# Minibinder design review: FecR protein domain-containing protein

The target was the FecR protein domain-containing protein from Opitutus sp. ER46.

Target sequence: MVLTPLASHAAGGATSVRAIGFTASNDRGATDPRLAPYEAVLRRNLRFESFKYVGESSASVARGGSASLSLPGGGSVKLESDNAGNVRVQRDGNVVTVSPGRPAVFMGGPAGNGGVSGVIIMAN

Starting binder: SELLLEDGDLLVIKRKKGIFIRERFTGMVINVKNAKQALEVIKILEKQKVDFLTPSQIEKIKEVLEEAVKEEEQ

Computed backbone of the complex, before any changes:
Amino acid sequence: MVLTPLASHAAGGATSVRAIGFTASNDRGATDPRLAPYEAVLRRNLRFESFKYVGESSASVARGGSASLSLPGGGSVKLESDNAGNVRVQRDGNVVTVSPGRPAVFMGGPAGNGGVSGVIIMAN
Amino acid sequence: SELLLEDGDLLVIKRKKGIFIRERFTGMVINVKNAKQALEVIKILEKQKVDFLTPSQIEKIKEVLEEAVKEEEQ
């Protein structure tokens, strides 16, 4: 039998969604080590010299279900998972979809010192 | 909601609660409370020469946001 585990076994679970808060700037200083797992996502699109960690939160969303996720720095988003594990992230009437390997980076307002604030939202 | 700009994967949307700028290919989103704050963020990103927006896209975003700022200040 050369079959891998069926997709139905993977589809029977829930999706873990994480929100990782950061600020990005060109201030002197190393990027916070707590951001090391997310540094590739940040640096792929942002050319700031340093990133500071603001916090982290998570929620679990059953397939076909919904949940609320509090964000680092305040506020929340609504999460709705389809049956394939794609998660719609809803904030202020706006919808962005995340899935494993396809995170979203939400940037908020200016963070001072010519920088920006933001949250990475990713599904596992 | 009001679509201010659509350029391929780049969307700029004005809603009651703020401004939403989305680049669908990269998954980058700017979600801020008003057009003035959106313009501030775009100028910061321009200065940093970020890769997910081209110079042409930045100029188009600025144009629609500058008009939106004038409307907000009335």

All structures and effects of sequence changes were predicted computationally, not measured.

## Round 1

The binder received p.Ile30Val and p.Ile44Lys. Strand residue Ile30 had touched target Met107, while helical Ile44 lay against target Phe48, Pro110 and Gly114 through Val116. Against the starting design, the pair was predicted to make a far poorer binder and was dropped. No reliable bound arrangement emerged, plausibly because lysine brought charge into a nonpolar patch.

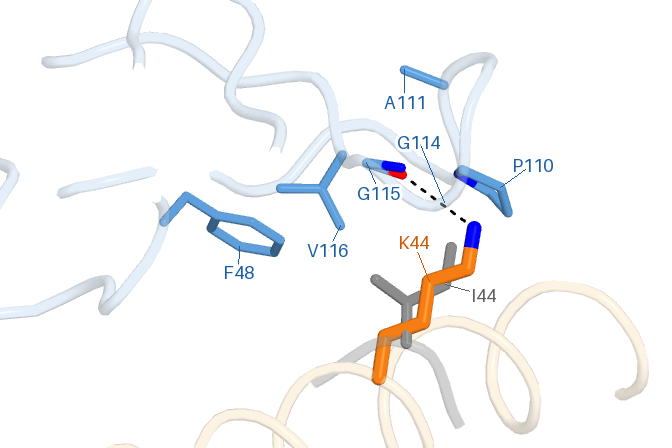
Close-up of p.Ile44Lys near target Phe48, Pro110 and Val116, with the old side chain gray, the new one orange and target residues blue. These views use one predicted model apiece and draw its polar contacts as dashes; the text goes by what most predictions agree on, which may be fewer bonds.

## Round 2

The swap p.Val32Thr changed a strand residue resting on target Gly108. We expected stronger binding than the starting design's, and this variant became the current lead. Thr32 only grazed target Met107 through Gly109, and binder Thr26 gained contact with target Asn45. A small polar residue may suit this strand position, but the contacts offered no clear explanation.

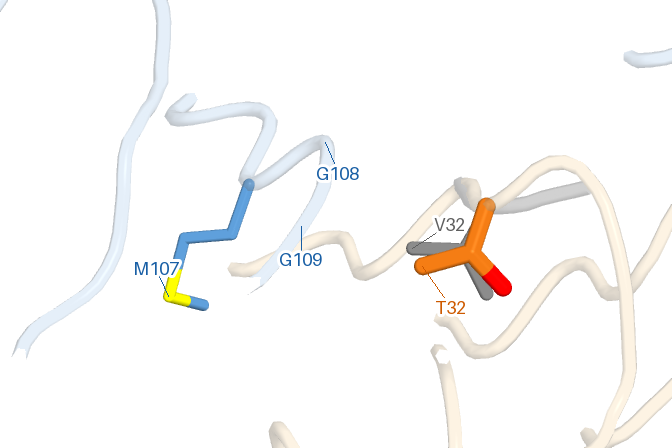
The p.Val32Thr swap beside target Met107, Gly108 and Gly109.

## Round 3

This round combined p.Ile30Val and p.Asn31Glu, strand neighbors that met target Met107 through side-chain packing and backbone hydrogen bonding, respectively. Predicted binding improved, and both swaps joined the current lead. Both contacts survived, and Glu31 added a salt bridge to target Arg91 and a hydrogen bond to Asn94, despite the like charge of nearby Asp92. Neither swap could be credited alone.

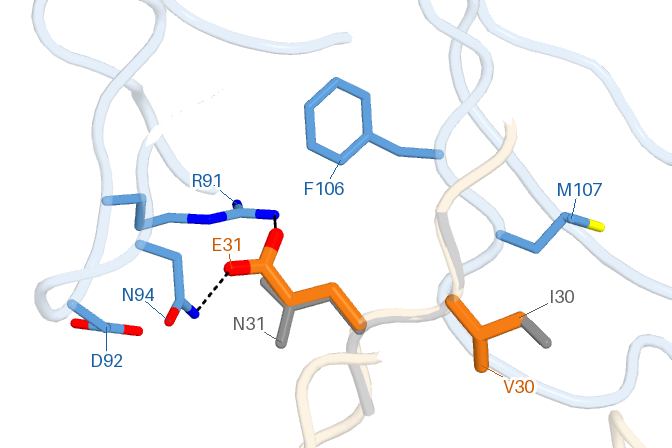
The p.Asn31Glu and p.Ile30Val swaps near target Arg91, Asp92, Asn94 and Met107.

## Round 4

Next came p.Arg15Met and p.Leu45Val. Strand residue Arg15 had hydrogen-bonded to target Gly93 and Asn94; helical Leu45 touched target Met107. Against the current lead, the pair was predicted to leave a much poorer binder and was discarded. Met15 made neither hydrogen bond, and binder Gly27 lost its backbone pairing with target Val105. Val45 still reached Met107, but this shorter, β-branched residue may have supported the helix poorly.

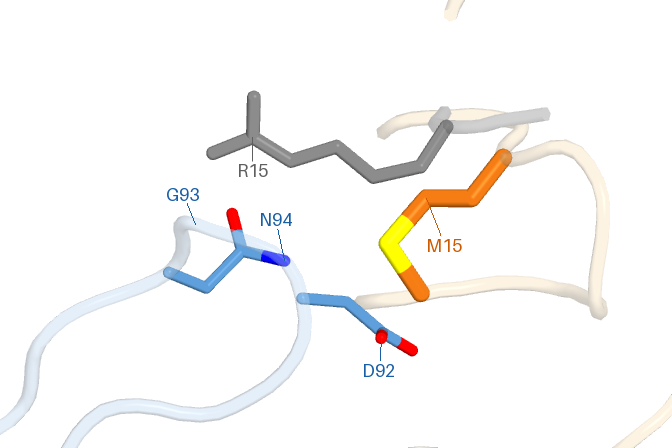
The p.Arg15Met swap near target Asp92, Gly93 and Asn94.

## Round 5

The swaps p.Met28Phe and p.Val29Tyr altered the binder strand paired with the target. Met28 had touched target Asn45, Leu46, Val105 and Met107; Val29 touched Phe106 and made backbone bonds to Val105 and Met107. We expected far weaker binding than the current lead's, so neither was kept. Those contacts persisted, and Tyr29 also reached target Val96 and Ala104. The rings may have crowded the interface, as binder Arg22 and Thr26 lost contacts.

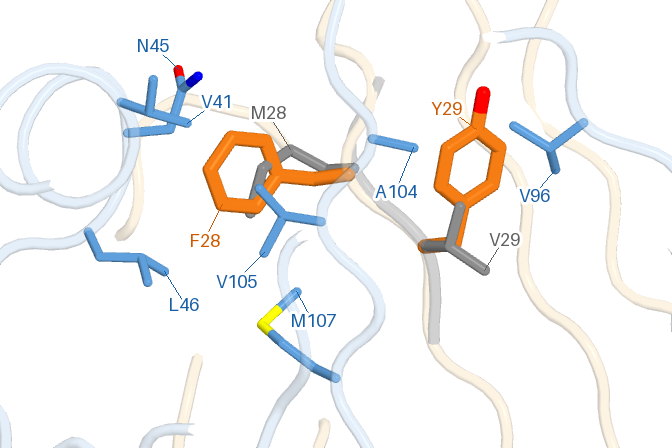
The p.Val29Tyr and p.Met28Phe swaps among target Asn45, Leu46, Val96, Val105 and Met107.

## Round 6

Here p.Gly27Asn accompanied p.Asp51Asn. Strand residue Gly27 had paired with the backbone of target Val105, and loop residue Asp51 formed a salt bridge with target Arg47. Binding was predicted to improve, and both entered the current lead. Asn27 kept the pairing, touched target Ala104 and hydrogen-bonded to the Thr97 and Pro103 backbones. Asn51 traded the salt bridge for a bond to target Arg44's backbone. Amides probably suited these available backbone groups, though their contributions were not separated.

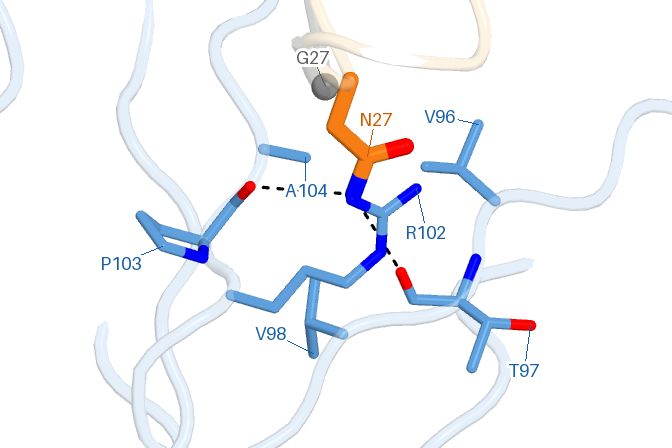
The p.Gly27Asn swap near target Thr97, Pro103 and Ala104.

## Round 7

The binder took p.Val29Lys and p.Phe52His. Val29 had rested on target Val96 and Phe106 within the strand pairing, and loop residue Phe52 on target Asn45. The pair was predicted to leave a far poorer binder than the current lead and was set aside. The complex could not be modelled reliably. Charge against nonpolar Val96 and Phe106 was a plausible cause, although His52 may have contributed.

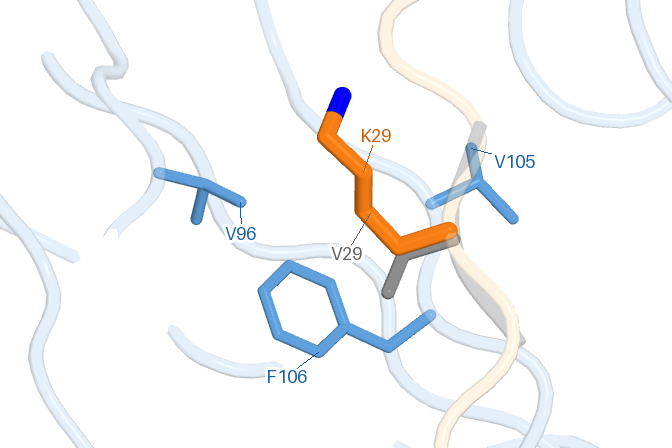
The p.Val29Lys swap near target Val96, Val105 and Phe106.

## Round 8

This round paired p.Val29Ile with p.Glu31Asn. Val29 had touched target Val96 and Phe106, while Glu31's side chain engaged target Arg91 and Asn94. We expected binding on par with the current lead, which stayed in place. Ile29 preserved valine's contacts, perhaps helped by sharing its β-branched shape. Asn31 retained only the backbone bond to target Met107, suggesting that the salt bridge was dispensable.

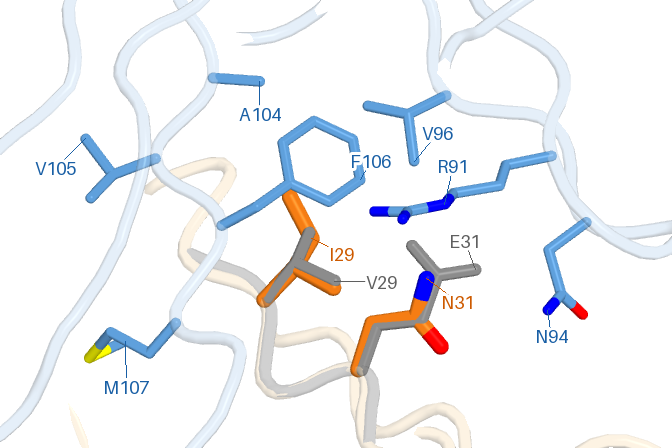
The p.Val29Ile and p.Glu31Asn swaps near target Arg91, Val96, Phe106 and Met107.

## Round 9

Alone, p.Glu31Gln neutralized the binder's salt-bridge partner for target Arg91. Predicted binding was essentially unchanged, and the current lead kept Glu31. Gln31 touched Arg91, hydrogen-bonded to its backbone and stayed paired with target Met107. The charge evidently added little, possibly because repulsion from target Asp92 offset the attraction.

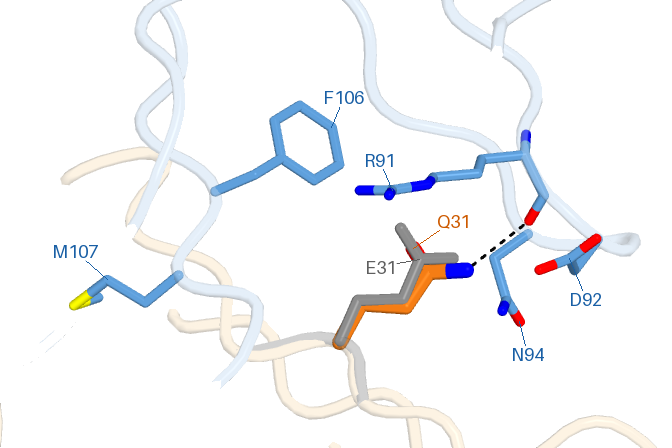
The p.Glu31Gln swap near target Arg91, Asp92 and Asn94.

## Round 10

The swaps were p.Phe20Asn and p.Val50Glu. Strand residue Phe20 had covered target Asn94 and Val96, while loop residue Val50 brushed target Asn45 and Leu46. Against the current lead, they were predicted to make a poorer binder and were dropped. Asn20 reached only Asn94, Glu50 hardly met target Arg47, and binder Asn51 lost its bond to target Arg44. Reduced nonpolar cover over Val96 was one possible reason.

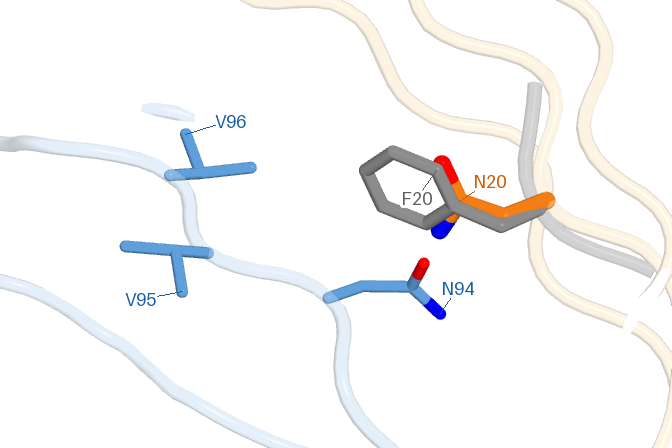
The p.Phe20Asn swap near target Asn94, Val95 and Val96.

## Round 11

Next were p.Arg15His and p.Phe25Gln. Arg15 had hydrogen-bonded to target Gly93 and Asn94, and the backbone of loop residue Phe25 to target Arg102. We expected binding similar to the current lead's, so neither was adopted. His15 kept the Asn94 bond and Gln25 the Arg102 bond. The Gly93 contact appeared optional, and a backbone interaction presumably needed no aromatic ring.

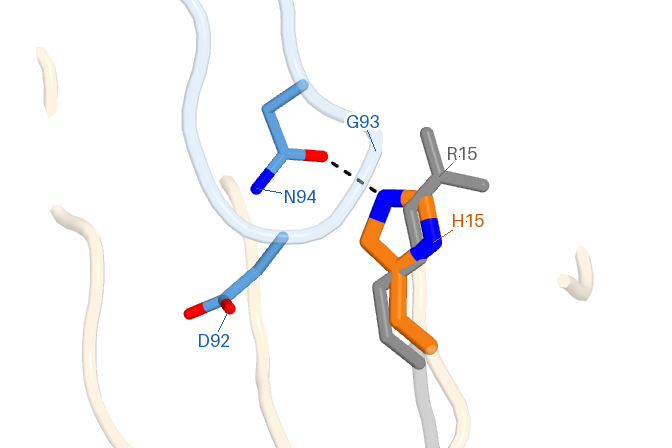
The p.Arg15His swap beside target Asp92, Gly93 and Asn94.

## Round 12

This round combined two loop swaps, p.Arg24Tyr and p.Phe52Lys. Arg24's backbone had bonded to target Arg102, and Phe52 leaned on target Asn45. Predicted binding was severely impaired, and the current lead stood. Both contacts remained, but binder Thr26 lost target Asn45, and binder Met28 lost target Asn45 and Leu46. Phe52 may have organized this region, although Tyr24 could not be ruled out as the cause.

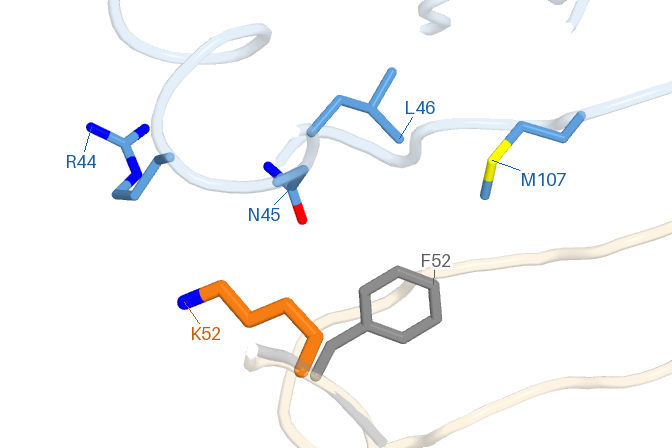
The p.Phe52Lys swap near target Arg44, Asn45 and Leu46.

## Round 13

The binder received p.Glu31Pro and p.Ile44Val. Glu31 had paired with target Met107 and engaged Arg91 and Asn94; Ile44 sat against the target's Phe48 patch. The pair was predicted to leave a much poorer binder than the current lead and was discarded. Pro31 touched target Phe106 but, lacking an amide hydrogen, lost the backbone pairing. The shorter Val44 missed Phe48 and only grazed the remaining patch. Either loss could explain the decline.

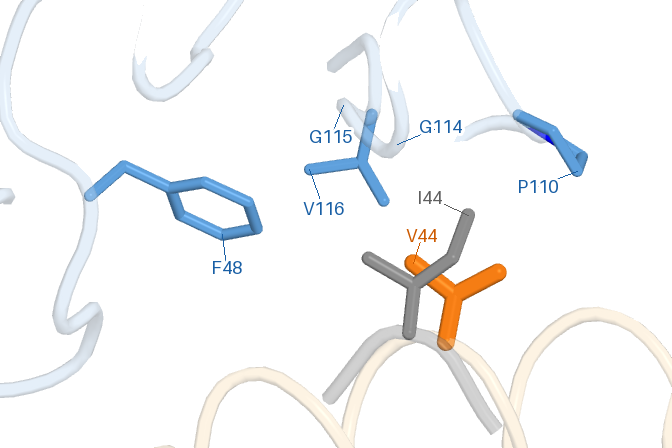
The p.Ile44Val swap near target Phe48, Pro110 and Val116.

## Round 14

Two strand arginines changed through p.Arg15Glu and p.Arg22Tyr. Arg15 had bonded to target Gly93 and Asn94, and Arg22 to target Val95's backbone. We expected binding comparable to the current lead's, and neither swap was retained. Glu15 still bonded to Asn94, while Tyr22 rested on target Val96. Positive charge seemed unnecessary at either position.

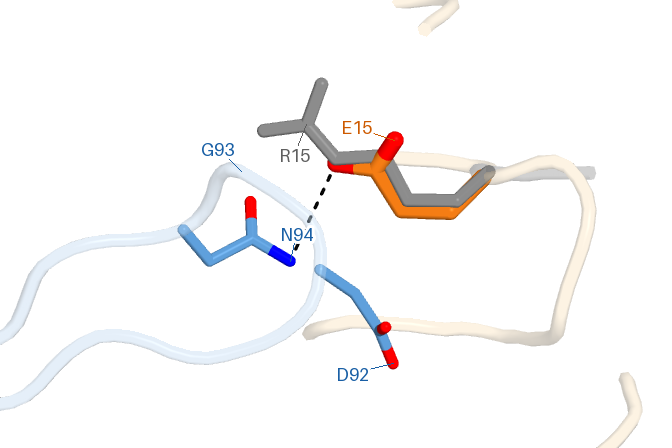
The p.Arg15Glu swap near target Asp92, Gly93 and Asn94.

## Round 15

Here p.Arg22Thr accompanied p.Phe25Glu. Arg22 had hydrogen-bonded to target Val95's backbone, and Phe25's backbone to target Arg102. Predicted binding was about the same, so the current lead remained. Thr22 made no lasting target contact, and Glu25 only skimmed Arg102 despite their opposite charges. Both positions were probably peripheral to binding.

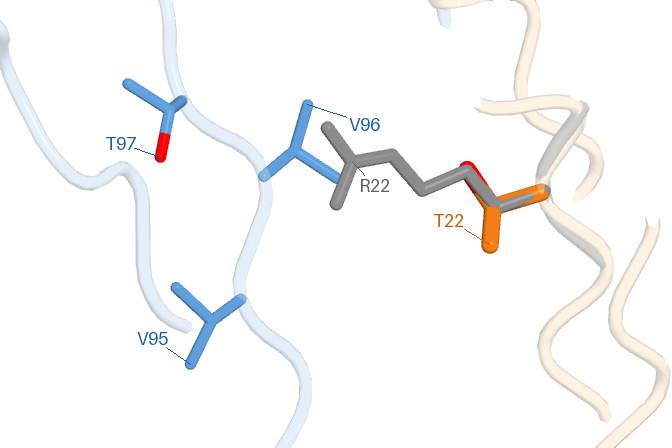
The p.Arg22Thr swap near target Val95, Val96 and Thr97.

## Round 16

The swap p.Gln37Leu replaced a helical residue in faint contact with target Gly108 and Pro110. It was predicted to leave binding much like the current lead's and was not kept. Leu37 settled against Pro110, but binder Leu45 lost target Phe48 and binder Thr26 lost target Asn45. Such shifts may have cancelled any benefit from the added nonpolar contact.

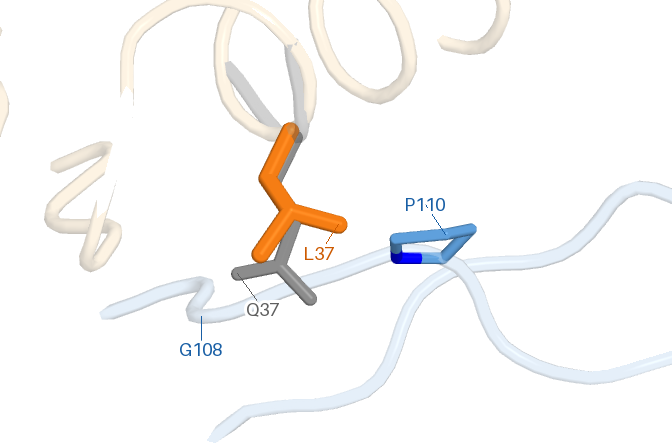
The p.Gln37Leu swap beside target Gly108 and Pro110.

## Round 17

This round combined p.Met28Phe and p.Val29Leu. Met28 had touched target Asn45, Leu46 and Val105, while Val29 touched Val96 and Phe106. We expected far weaker binding than the current lead's, and both were dropped. These contacts held and Phe28 added target Met107, but binder Phe20, Thr26 and Thr32 lost contacts. The rigid Phe28, shared with round 5, was a likely culprit, although both rounds also removed β-branching at position 29.

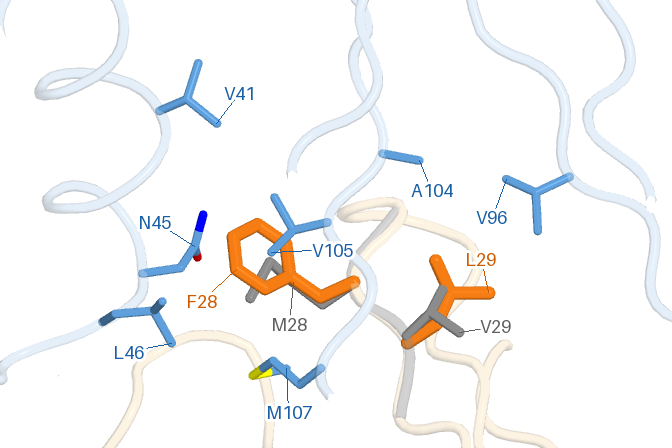
The p.Val29Leu and p.Met28Phe swaps among target Asn45, Leu46, Val96, Val105 and Met107.

## Round 18

The swaps p.Arg15Thr and p.Glu31Asp shortened side chains that had engaged target Gly93 and Asn94, and target Arg91 and Asn94, respectively. Predicted binding was essentially unchanged, and the current lead stayed. Thr15 only brushed target Asp92 and Asn94, and Asp31 kept just its backbone bond to target Met107. These polar side-chain contacts again seemed expendable, which pointed toward Val45 as the problem in round 4.

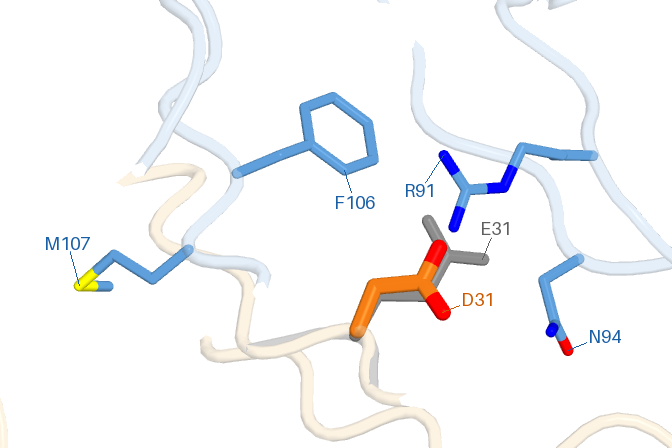
The p.Glu31Asp swap near target Arg91, Asn94 and Met107.

## The best design and what the target wants

The best design came from round 6 and carried p.Gly27Asn, p.Ile30Val, p.Asn31Glu, p.Val32Thr and p.Asp51Asn. It was predicted to bind far better than the starting design, with a confidently modelled interface.

Final binder: SELLLEDGDLLVIKRKKGIFIRERFTNMVVETKNAKQALEVIKILEKQKVNFLTPSQIEKIKEVLEEAVKEEEQ

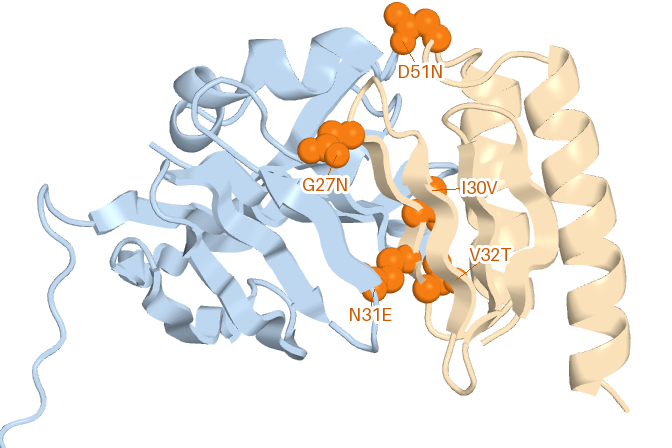
The final complex, with the target pale blue, the binder pale orange and side chains that differ from the start as orange spheres.

The predictions favored a binder strand paired through positions 27, 29 and 31 with target Val105 and Met107. Along it, they favored Asn27 to reach the target backbone, flexible Met28, β-branched valine or isoleucine at 29, and compact Val30 and Thr32. Position 31 accepted glutamate, glutamine, asparagine or aspartate, all of which preserved the backbone bond.

Around that strand, the predictions favored binder Ile44 and Leu45 against the target's Phe48 and Met107 surface, Phe20 over target Val96, and Asn51 and Phe52 beside target Arg44 and Asn45. Binder positions 15, 22, 25 and 37 appeared tolerant.

Most evidence on what to avoid came from paired swaps. With that caveat, the predictions disfavored aromatic rings at binder positions 28 and 29, lysine at 29, 44 or 52, proline at 31, and shortening Ile44 or Leu45 to valine.